# Nanobody mutations at the interface with a DUF2577 protein

The target is a DUF2577 domain-containing protein from Lysinibacillus fusiformis.

Target sequence: MMFKERENVKSEFIVVGKVLQTAPLKVADGAEISVDEGDELIVTKTIKTLIQSGELKIDDKVLMISDNGKYAAIDKVV

Starting nanobody, numbered sequentially along the chain: QVQLQESGGGLVQAGGSLRLSCAASEHLDSLGTLGWFRQAPGKEREFVAAIVLLIDLTYYADSVKGRFTISRDNAKRTQYLQMSSLKPEDTAVYYCAASRRNLISKSPERFAYWGQGTQVTVSS

Structure prediction before any mutation:
């Protein structure tokens, strides 16, 4: 007789992005989508450190979590 | 938009091998993750194998690991599923699938493009 609480729909998923530019950070999600650091792309301290040290370069790959057009860039993928 | 066409299915004895092909209507560079799913009668479509093209990462369902290998030929715009040590429980319709994103997922709802399917029947 009690209604089951609506389950959260899983909306986040893992994608691998390609660095298009580092200052400011721009990352491609596939062939058609790119996002710039800001409201739609947040970064970890790890990513910030890699940018500042020059260890993140154009064409490097980054692991990202994607959710409804928003992204978190987590770390460089080797 | 992207059209996928499977081929290579058929009847094979248990322990045998079969290679499935999936031709794409455009160059594979425009795609991110390529995959294979299967569906047996009365069951849900289940994940088999995928490759994330940007990083050349392959991953498999536990039930096929060590027996199946996903690969591709960019010049032919084709992905392949090499199946070895086939078992009767591998009997299903096999579908190739694709996403334009380089996703790491086993969920069929994350893949936007699908072929029509090819039947694989493994007899004992």

All structures and binding outcomes here come from computation, and none has been measured.

## The CDR2 tip and the CDR3 backbone pairing

The first step combines Ile55→Arg and Arg100→Gly in the binder. Ile55, in CDR2, packs against target Val16, Lys61 and Val77, while Arg100, in CDR3, only grazes Gly30 and Ala31. The mutations severely compromise predicted affinity, and no reliable pose emerges. Arginine may be repelled by target Lys61, although glycine could also loosen CDR3. The starting design remains the template, the best design so far, on which each step builds.

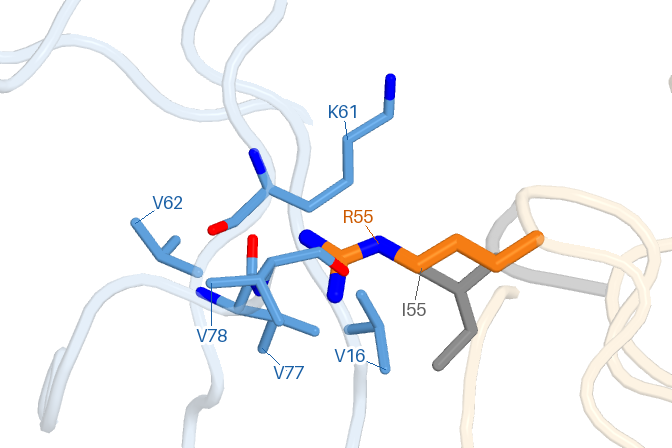
Ile55→Arg overlaid on the template's pose near target Val16, Lys61 and Val77, with the old side chain gray, the new one orange and target residues blue. Dashes in these pictures mark polar contacts in a single prediction; a bond that most other predictions lack is treated as absent in the text.

Ile55→Val is next paired with Leu103→Arg, which replaces a CDR3 residue resting on target Phe13. With these mutations, the modelled binder appears to bind far less tightly, and both are dropped. Its position on the target is uncertain. Valine shortens one hydrophobic contact and arginine brings charge to another, so either could be responsible.

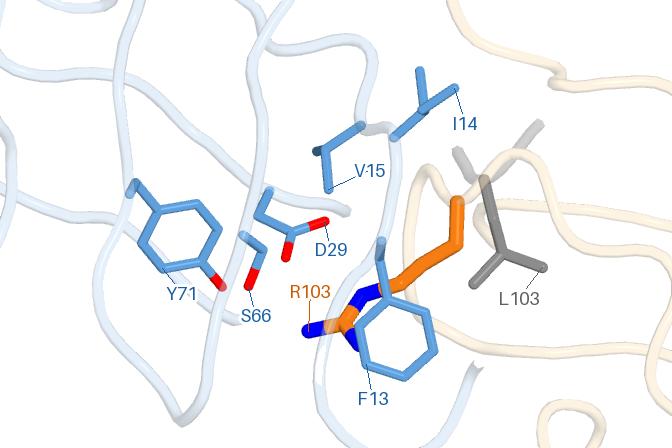
Leu103→Arg near target Phe13, Ile14 and Val15.

Ile104→Asp alters a CDR3 residue that hydrogen-bonds backbone to backbone with target Ile14 and packs against Ile14 and Val16. The calculations indicate that this strongly disfavors complex formation, so Ile104 stays. No dependable pose results. Aspartate is poorly suited to strand-like pairing, and burying its charge against these hydrophobic side chains is probably costly.

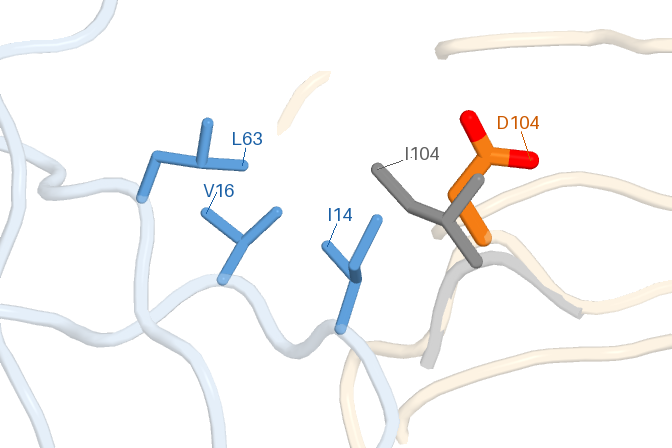
Ile104→Asp overlaid on the template's pose beside target Ile14, Val16 and Leu63.

Ile55→Phe alone changes the side chain lying against target Val16, Lys61 and Val77. The predicted consequence for complex formation is a large loss, and the template is unchanged. The model cannot place this variant with confidence. Since phenylalanine is also hydrophobic, the site seems to select for size and shape as well.

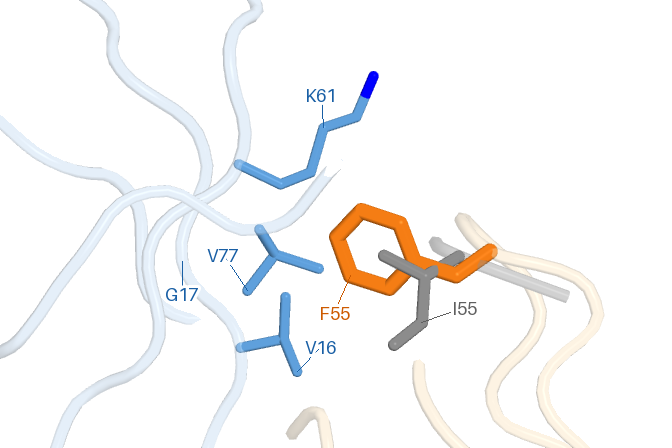
Ile55→Phe overlaid on the template's pose near target Val16, Gly17, Lys61 and Val77.

Ile104→Met revisits the contact with target Ile14 and Val16, together with Ala112→Ser at a CDR3 position with no stable contact. In silico, the pair should lower affinity sharply, and it is discarded. The pose is again unresolved. Flexible methionine may support the backbone pairing less well than β-branched isoleucine, though an indirect effect of Ser112 is possible.

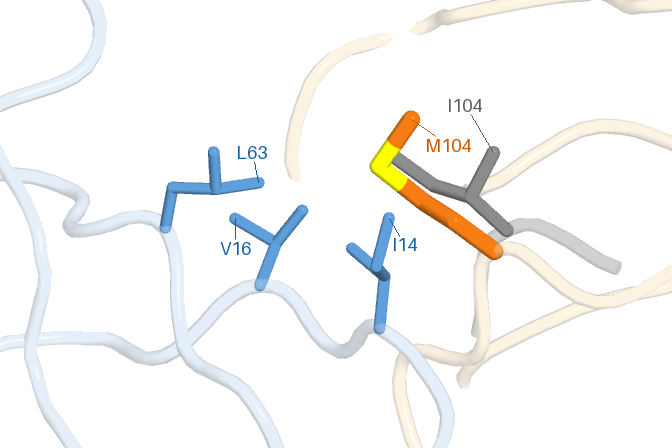
Ile104→Met beside target Ile14, Val16 and Leu63.

## Contacts around target Val16 and Phe13

Leu54→Thr and Arg110→Asn affect both loops. Leu54 in CDR2 packs against target Val16, Lys18 and Lys61, while Arg110 in CDR3 lies on Phe13 and hydrogen-bonds to the Lys10 backbone. The mutations greatly compromise predicted affinity and are not kept. With no trustworthy pose, the cause is unclear, but threonine offers less nonpolar surface to the valine and the lysine stems.

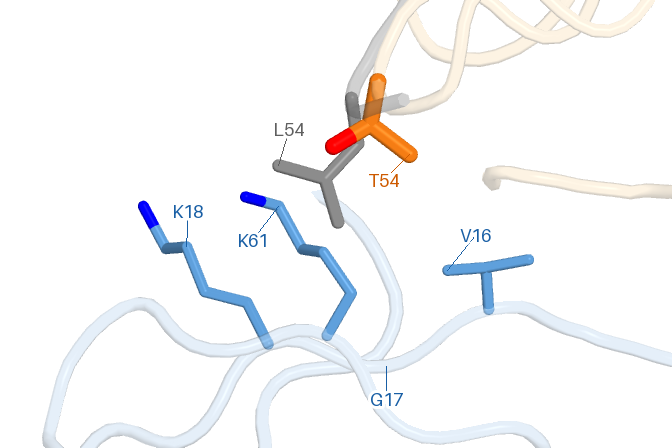
Leu54→Thr near target Val16, Gly17, Lys18 and Lys61.

Asn102→Ser and Ile104→Val shorten the CDR3 residues whose backbones pair with target Val16 and Ile14, respectively. Both original side chains also touch Val16. With these mutations, the binder is predicted to bind less tightly, so the template stands. No convincing pose is found. Both replacements could still form backbone hydrogen bonds, which suggests that side-chain packing matters too.

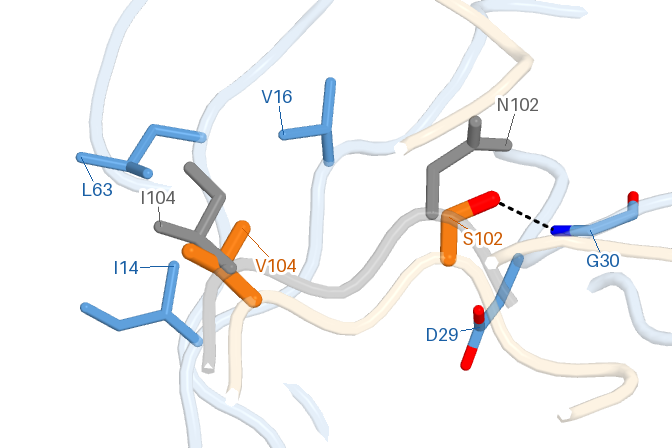
Asn102→Ser and Ile104→Val near target Ile14, Val16, Asp29 and Gly30.

Arg110→Ala removes the long side chain that reaches target Phe13 and the Lys10 backbone, and Tyr113→Glu changes a CDR3 residue with no steady contact. The calculations indicate that the pair favors complex formation, and this variant becomes the template.

Ala110 still touches Phe13 but lacks the bond to Lys10, and Glu113 makes no lasting contact. Binder Arg101 trades packing on Phe13 for packing on Ile33, while Asn102 gains hydrogen bonds to the Val16 backbone and, through its own backbone, to Asp29. CDR3 may be seating more comfortably, but neither mutation can be credited alone.

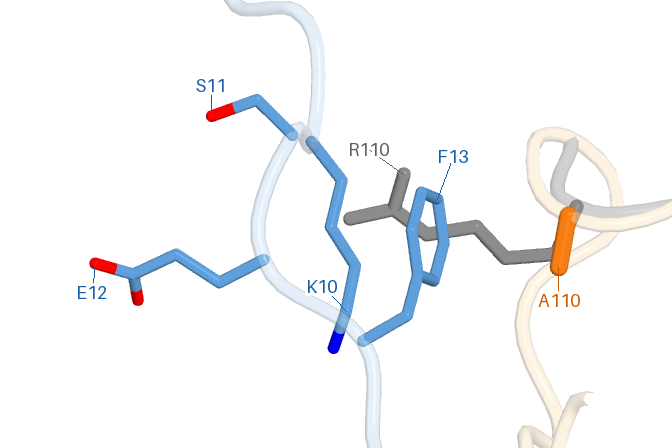
Arg110→Ala near target Lys10, Ser11, Glu12 and Phe13.

## The charge pair at target Asp29

Arg101→Glu reverses the charge of a CDR3 residue that forms a salt bridge with target Asp29, packs against Asp29 and Ile33, and hydrogen-bonds to Ser66. The computed consequence is a loss of affinity, and Arg101 is retained.

Glu101 still lies against Asp29, now placing like charges together, and the newly acquired hydrogen bonds of binder Asn102 disappear. CDR2 adds packing on target Gly17 and Val77, evidently too little to compensate. Repulsion in place of a salt bridge is the likely cause.

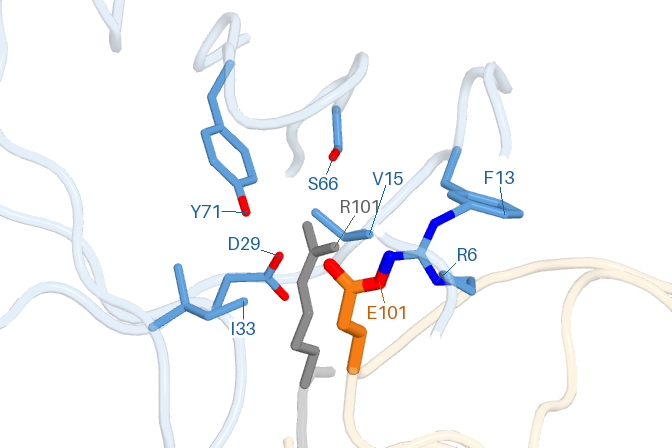
Arg101→Glu among target Phe13, Asp29, Ile33, Ser66 and Tyr71.

## The periphery and the CDR2 tip

Leu31→Phe in CDR1 and Lys106→Tyr in CDR3 replace residues that have no persistent contact with the target. In silico, the pair should lower affinity, and it is set aside. Neither aromatic ring gains a steady contact, so the interface does not explain the result.

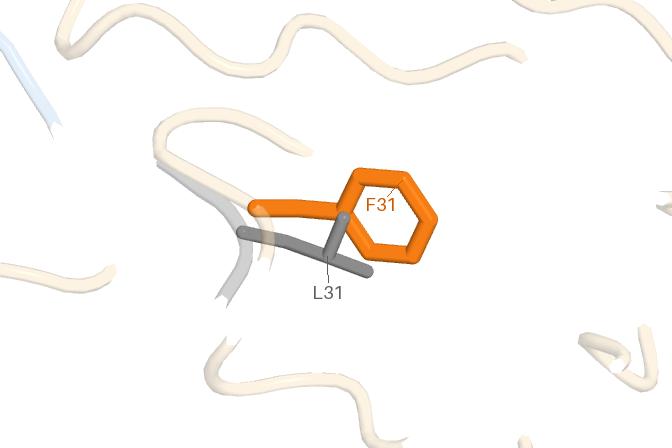
Leu31→Phe, with no target residue close enough to be drawn.

Leu54→Arg changes only the CDR2 residue lying against target Val16, Lys18 and Lys61. The mutation heavily compromises predicted affinity, leaving the template as it is. No credible pose is obtained. A positive charge next to these lysines is probably repelled, and arginine covers the valine less suitably than leucine does.

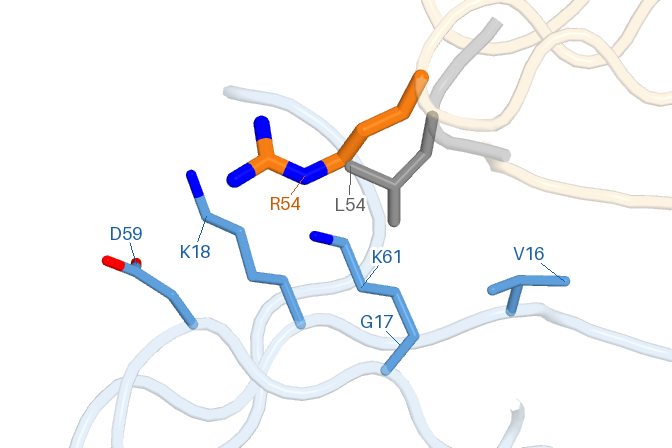
Leu54→Arg overlaid on the template's pose near target Val16, Lys18, Asp59 and Lys61.

## Residues near target Phe13 and Val16

Leu103→Phe and Ser105→Asp alter CDR3 beside target Phe13, which Leu103 packs against and Ser105 only brushes. With these mutations, the modelled binder appears to bind less tightly, and neither is carried forward.

Phe103 reaches Val15 as well as Phe13, Asp105 forms a salt bridge with target Lys10, and binder Ile55 touches Val77. However, binder Arg101 loses its packing on Ile33, and Asn102 loses the hydrogen bonds it had gained to Val16 and Asp29. The local gains may come at the price of displacing the rest of the loop.

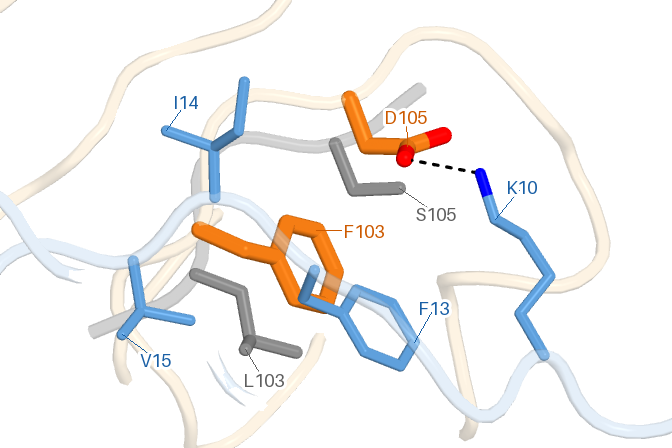
Leu103→Phe and Ser105→Asp near target Lys10, Phe13, Ile14 and Val15.

Arg101→Asn replaces the salt-bridge partner of target Asp29, which also contacts Ile33 and Ser66, and Ser105→Ile enlarges a residue at the edge of Phe13. The calculations indicate that the pair strongly disfavors complex formation, so it is rejected. The pose is unreliable. Short, neutral asparagine cannot reproduce the salt bridge, and added bulk at position 105 may contribute.

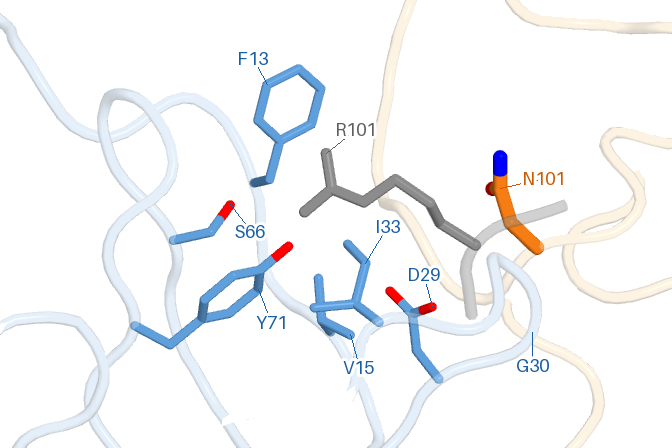
Arg101→Asn near target Asp29, Ile33, Ser66 and Tyr71.

Val52→Lys in CDR2 and Ser105→Phe in CDR3 change residues in marginal contact with target Val16 and Phe13, respectively. The predicted effect on complex formation is a large loss, and the template stays. The model finds no convincing placement. Light contact need not mean spare room, and either larger side chain could crowd the interface.

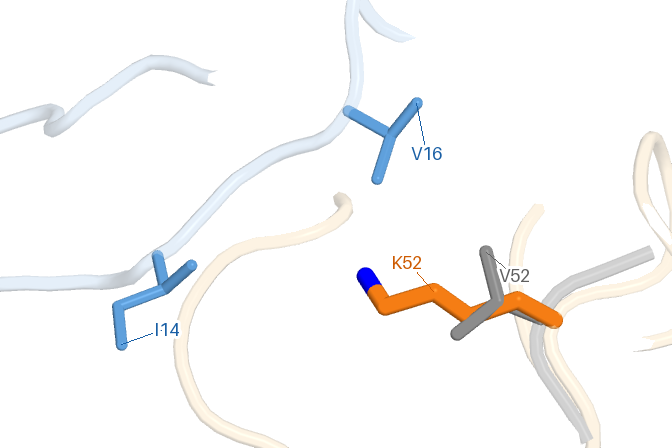
Val52→Lys overlaid on the template's pose beside target Ile14 and Val16.

Ser99→Asn changes a CDR3 residue without a steady contact, while Ala110→Arg restores the original side chain where alanine touches target Phe13. In silico, the pair should lower affinity substantially, and it is not adopted. No pose is well supported. The result fits a preference for a small residue at position 110, but Asn99 could instead be disturbing the loop's base.

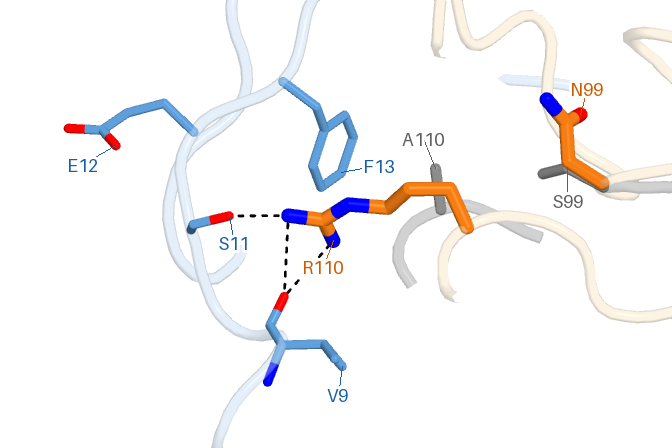
Ala110→Arg and Ser99→Asn, with target Val9, Ser11, Glu12 and Phe13.

## The target strand from Phe13 to Lys18

Leu53→Lys and Leu54→Trp change adjacent CDR2 residues. Leu53 has no stable contact, whereas Leu54 packs against target Val16, Lys18 and Lys61. The mutations boost predicted affinity, and both enter the template.

Trp54 keeps the leucine's contacts and extends to target Gly17, Ala28 and Gly30, while Lys53 stays clear of the target. Binder Ile55 gains Val77, although Arg101 loses Ile33 and Asn102 gives up its added hydrogen bonds. The broad, uncharged indole plausibly covers this patch better, but its effect is not separated from that of Lys53.

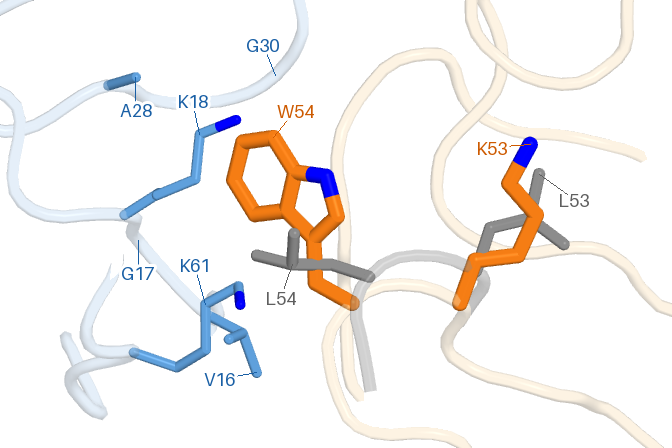
Leu54→Trp and Leu53→Lys, with target Val16, Gly17, Lys18, Ala28, Gly30 and Lys61.

Asn102→Tyr replaces the CDR3 residue that packs against target Val16 and pairs with its backbone. With this mutation, the binder is predicted to bind more tightly, and the variant becomes the template.

Tyr102 preserves the backbone pairing, packs against target Ala28, Asp29 and Gly30, and hydrogen-bonds to Asp29 through its own backbone. Binder Trp54 cedes Ala28 and Gly30 and gains a hydrogen bond to the Val16 backbone, while Ile55 loses Val77. The two aromatic residues seem to divide the surface between them, with tyrosine covering an area that asparagine is too short to reach.

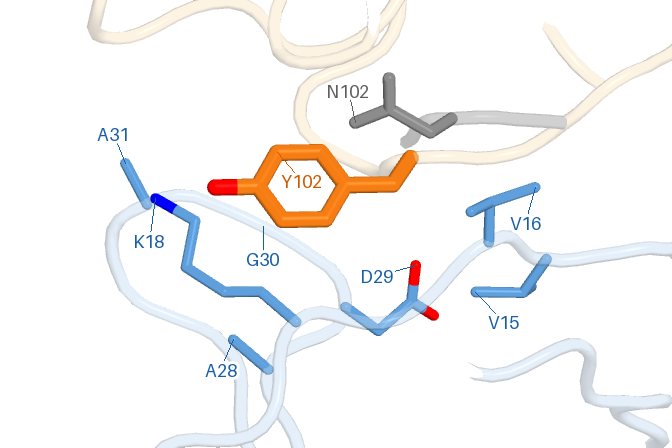
Asn102→Tyr near target Val16, Ala28, Asp29, Gly30 and Ala31.

Leu103→Ile swaps the CDR3 residue on target Phe13 for its isomer. The calculations indicate that this strongly disfavors complex formation, and Leu103 is kept. Ile103 still packs against Phe13, while binder Tyr102 gains contact with Ala31 and loses its backbone hydrogen bond to Asp29. Branching nearer the backbone may strain the loop, but these modest contact changes do not account for so large an effect.

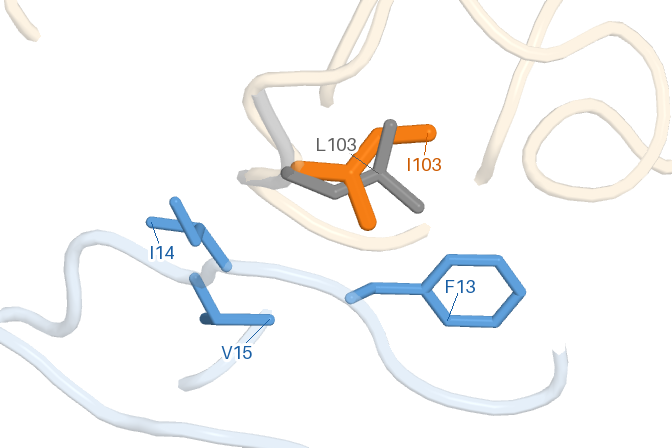
Leu103→Ile beside target Phe13, Ile14 and Val15.

## The resulting complex

The best design carries Leu53→Lys, Leu54→Trp, Asn102→Tyr, Arg110→Ala and Tyr113→Glu. It is predicted to bind far better than the starting nanobody, and its interface is modelled with confidence.

Best design: QVQLQESGGGLVQAGGSLRLSCAASEHLDSLGTLGWFRQAPGKEREFVAAIVKWIDLTYYADSVKGRFTISRDNAKRTQYLQMSSLKPEDTAVYYCAASRRYLISKSPEAFAEWGQGTQVTVSS

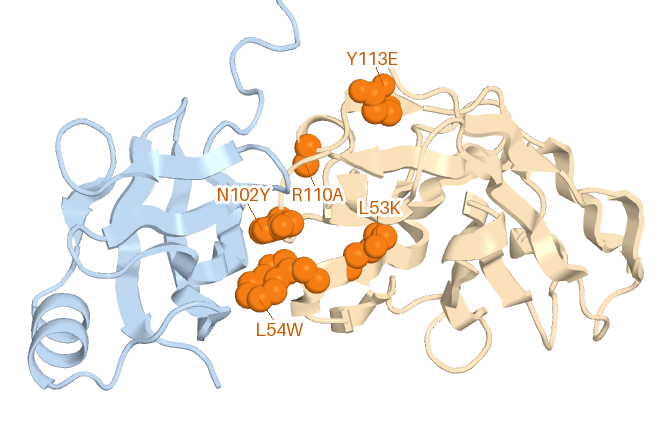
The whole complex, with the target pale blue, the binder pale orange and side chains that differ from the start shown as orange spheres.

## What the target wants from a binder

The predictions favor a CDR3 that pairs its backbone with target Ile14 and Val16, through binder positions 104 and 102. Isoleucine is preferred at 104, and tyrosine at 102, where it covers target Ala28 to Gly30. Position 101 calls for a long, positive side chain, with arginine reaching Asp29 and Ser66. Target Phe13 is best met by leucine at 103 and, less certainly, alanine at 110, while neighboring binder Glu109 rests on Val9.

In CDR2, the predictions favor a broad, uncharged side chain such as tryptophan at 54 and isoleucine at 55, together covering target Val16 and Lys61. Trp54 and Ala110 each arrive with a second mutation, so their individual contributions remain inferred.

The same predictions argue against positive charge facing target Lys18 and Lys61, acidic residues at binder positions 101 and 104, and, tentatively, larger residues at 105. Hydrophobicity alone is insufficient, as phenylalanine at 55 and isoleucine at 103 each cause a large predicted loss.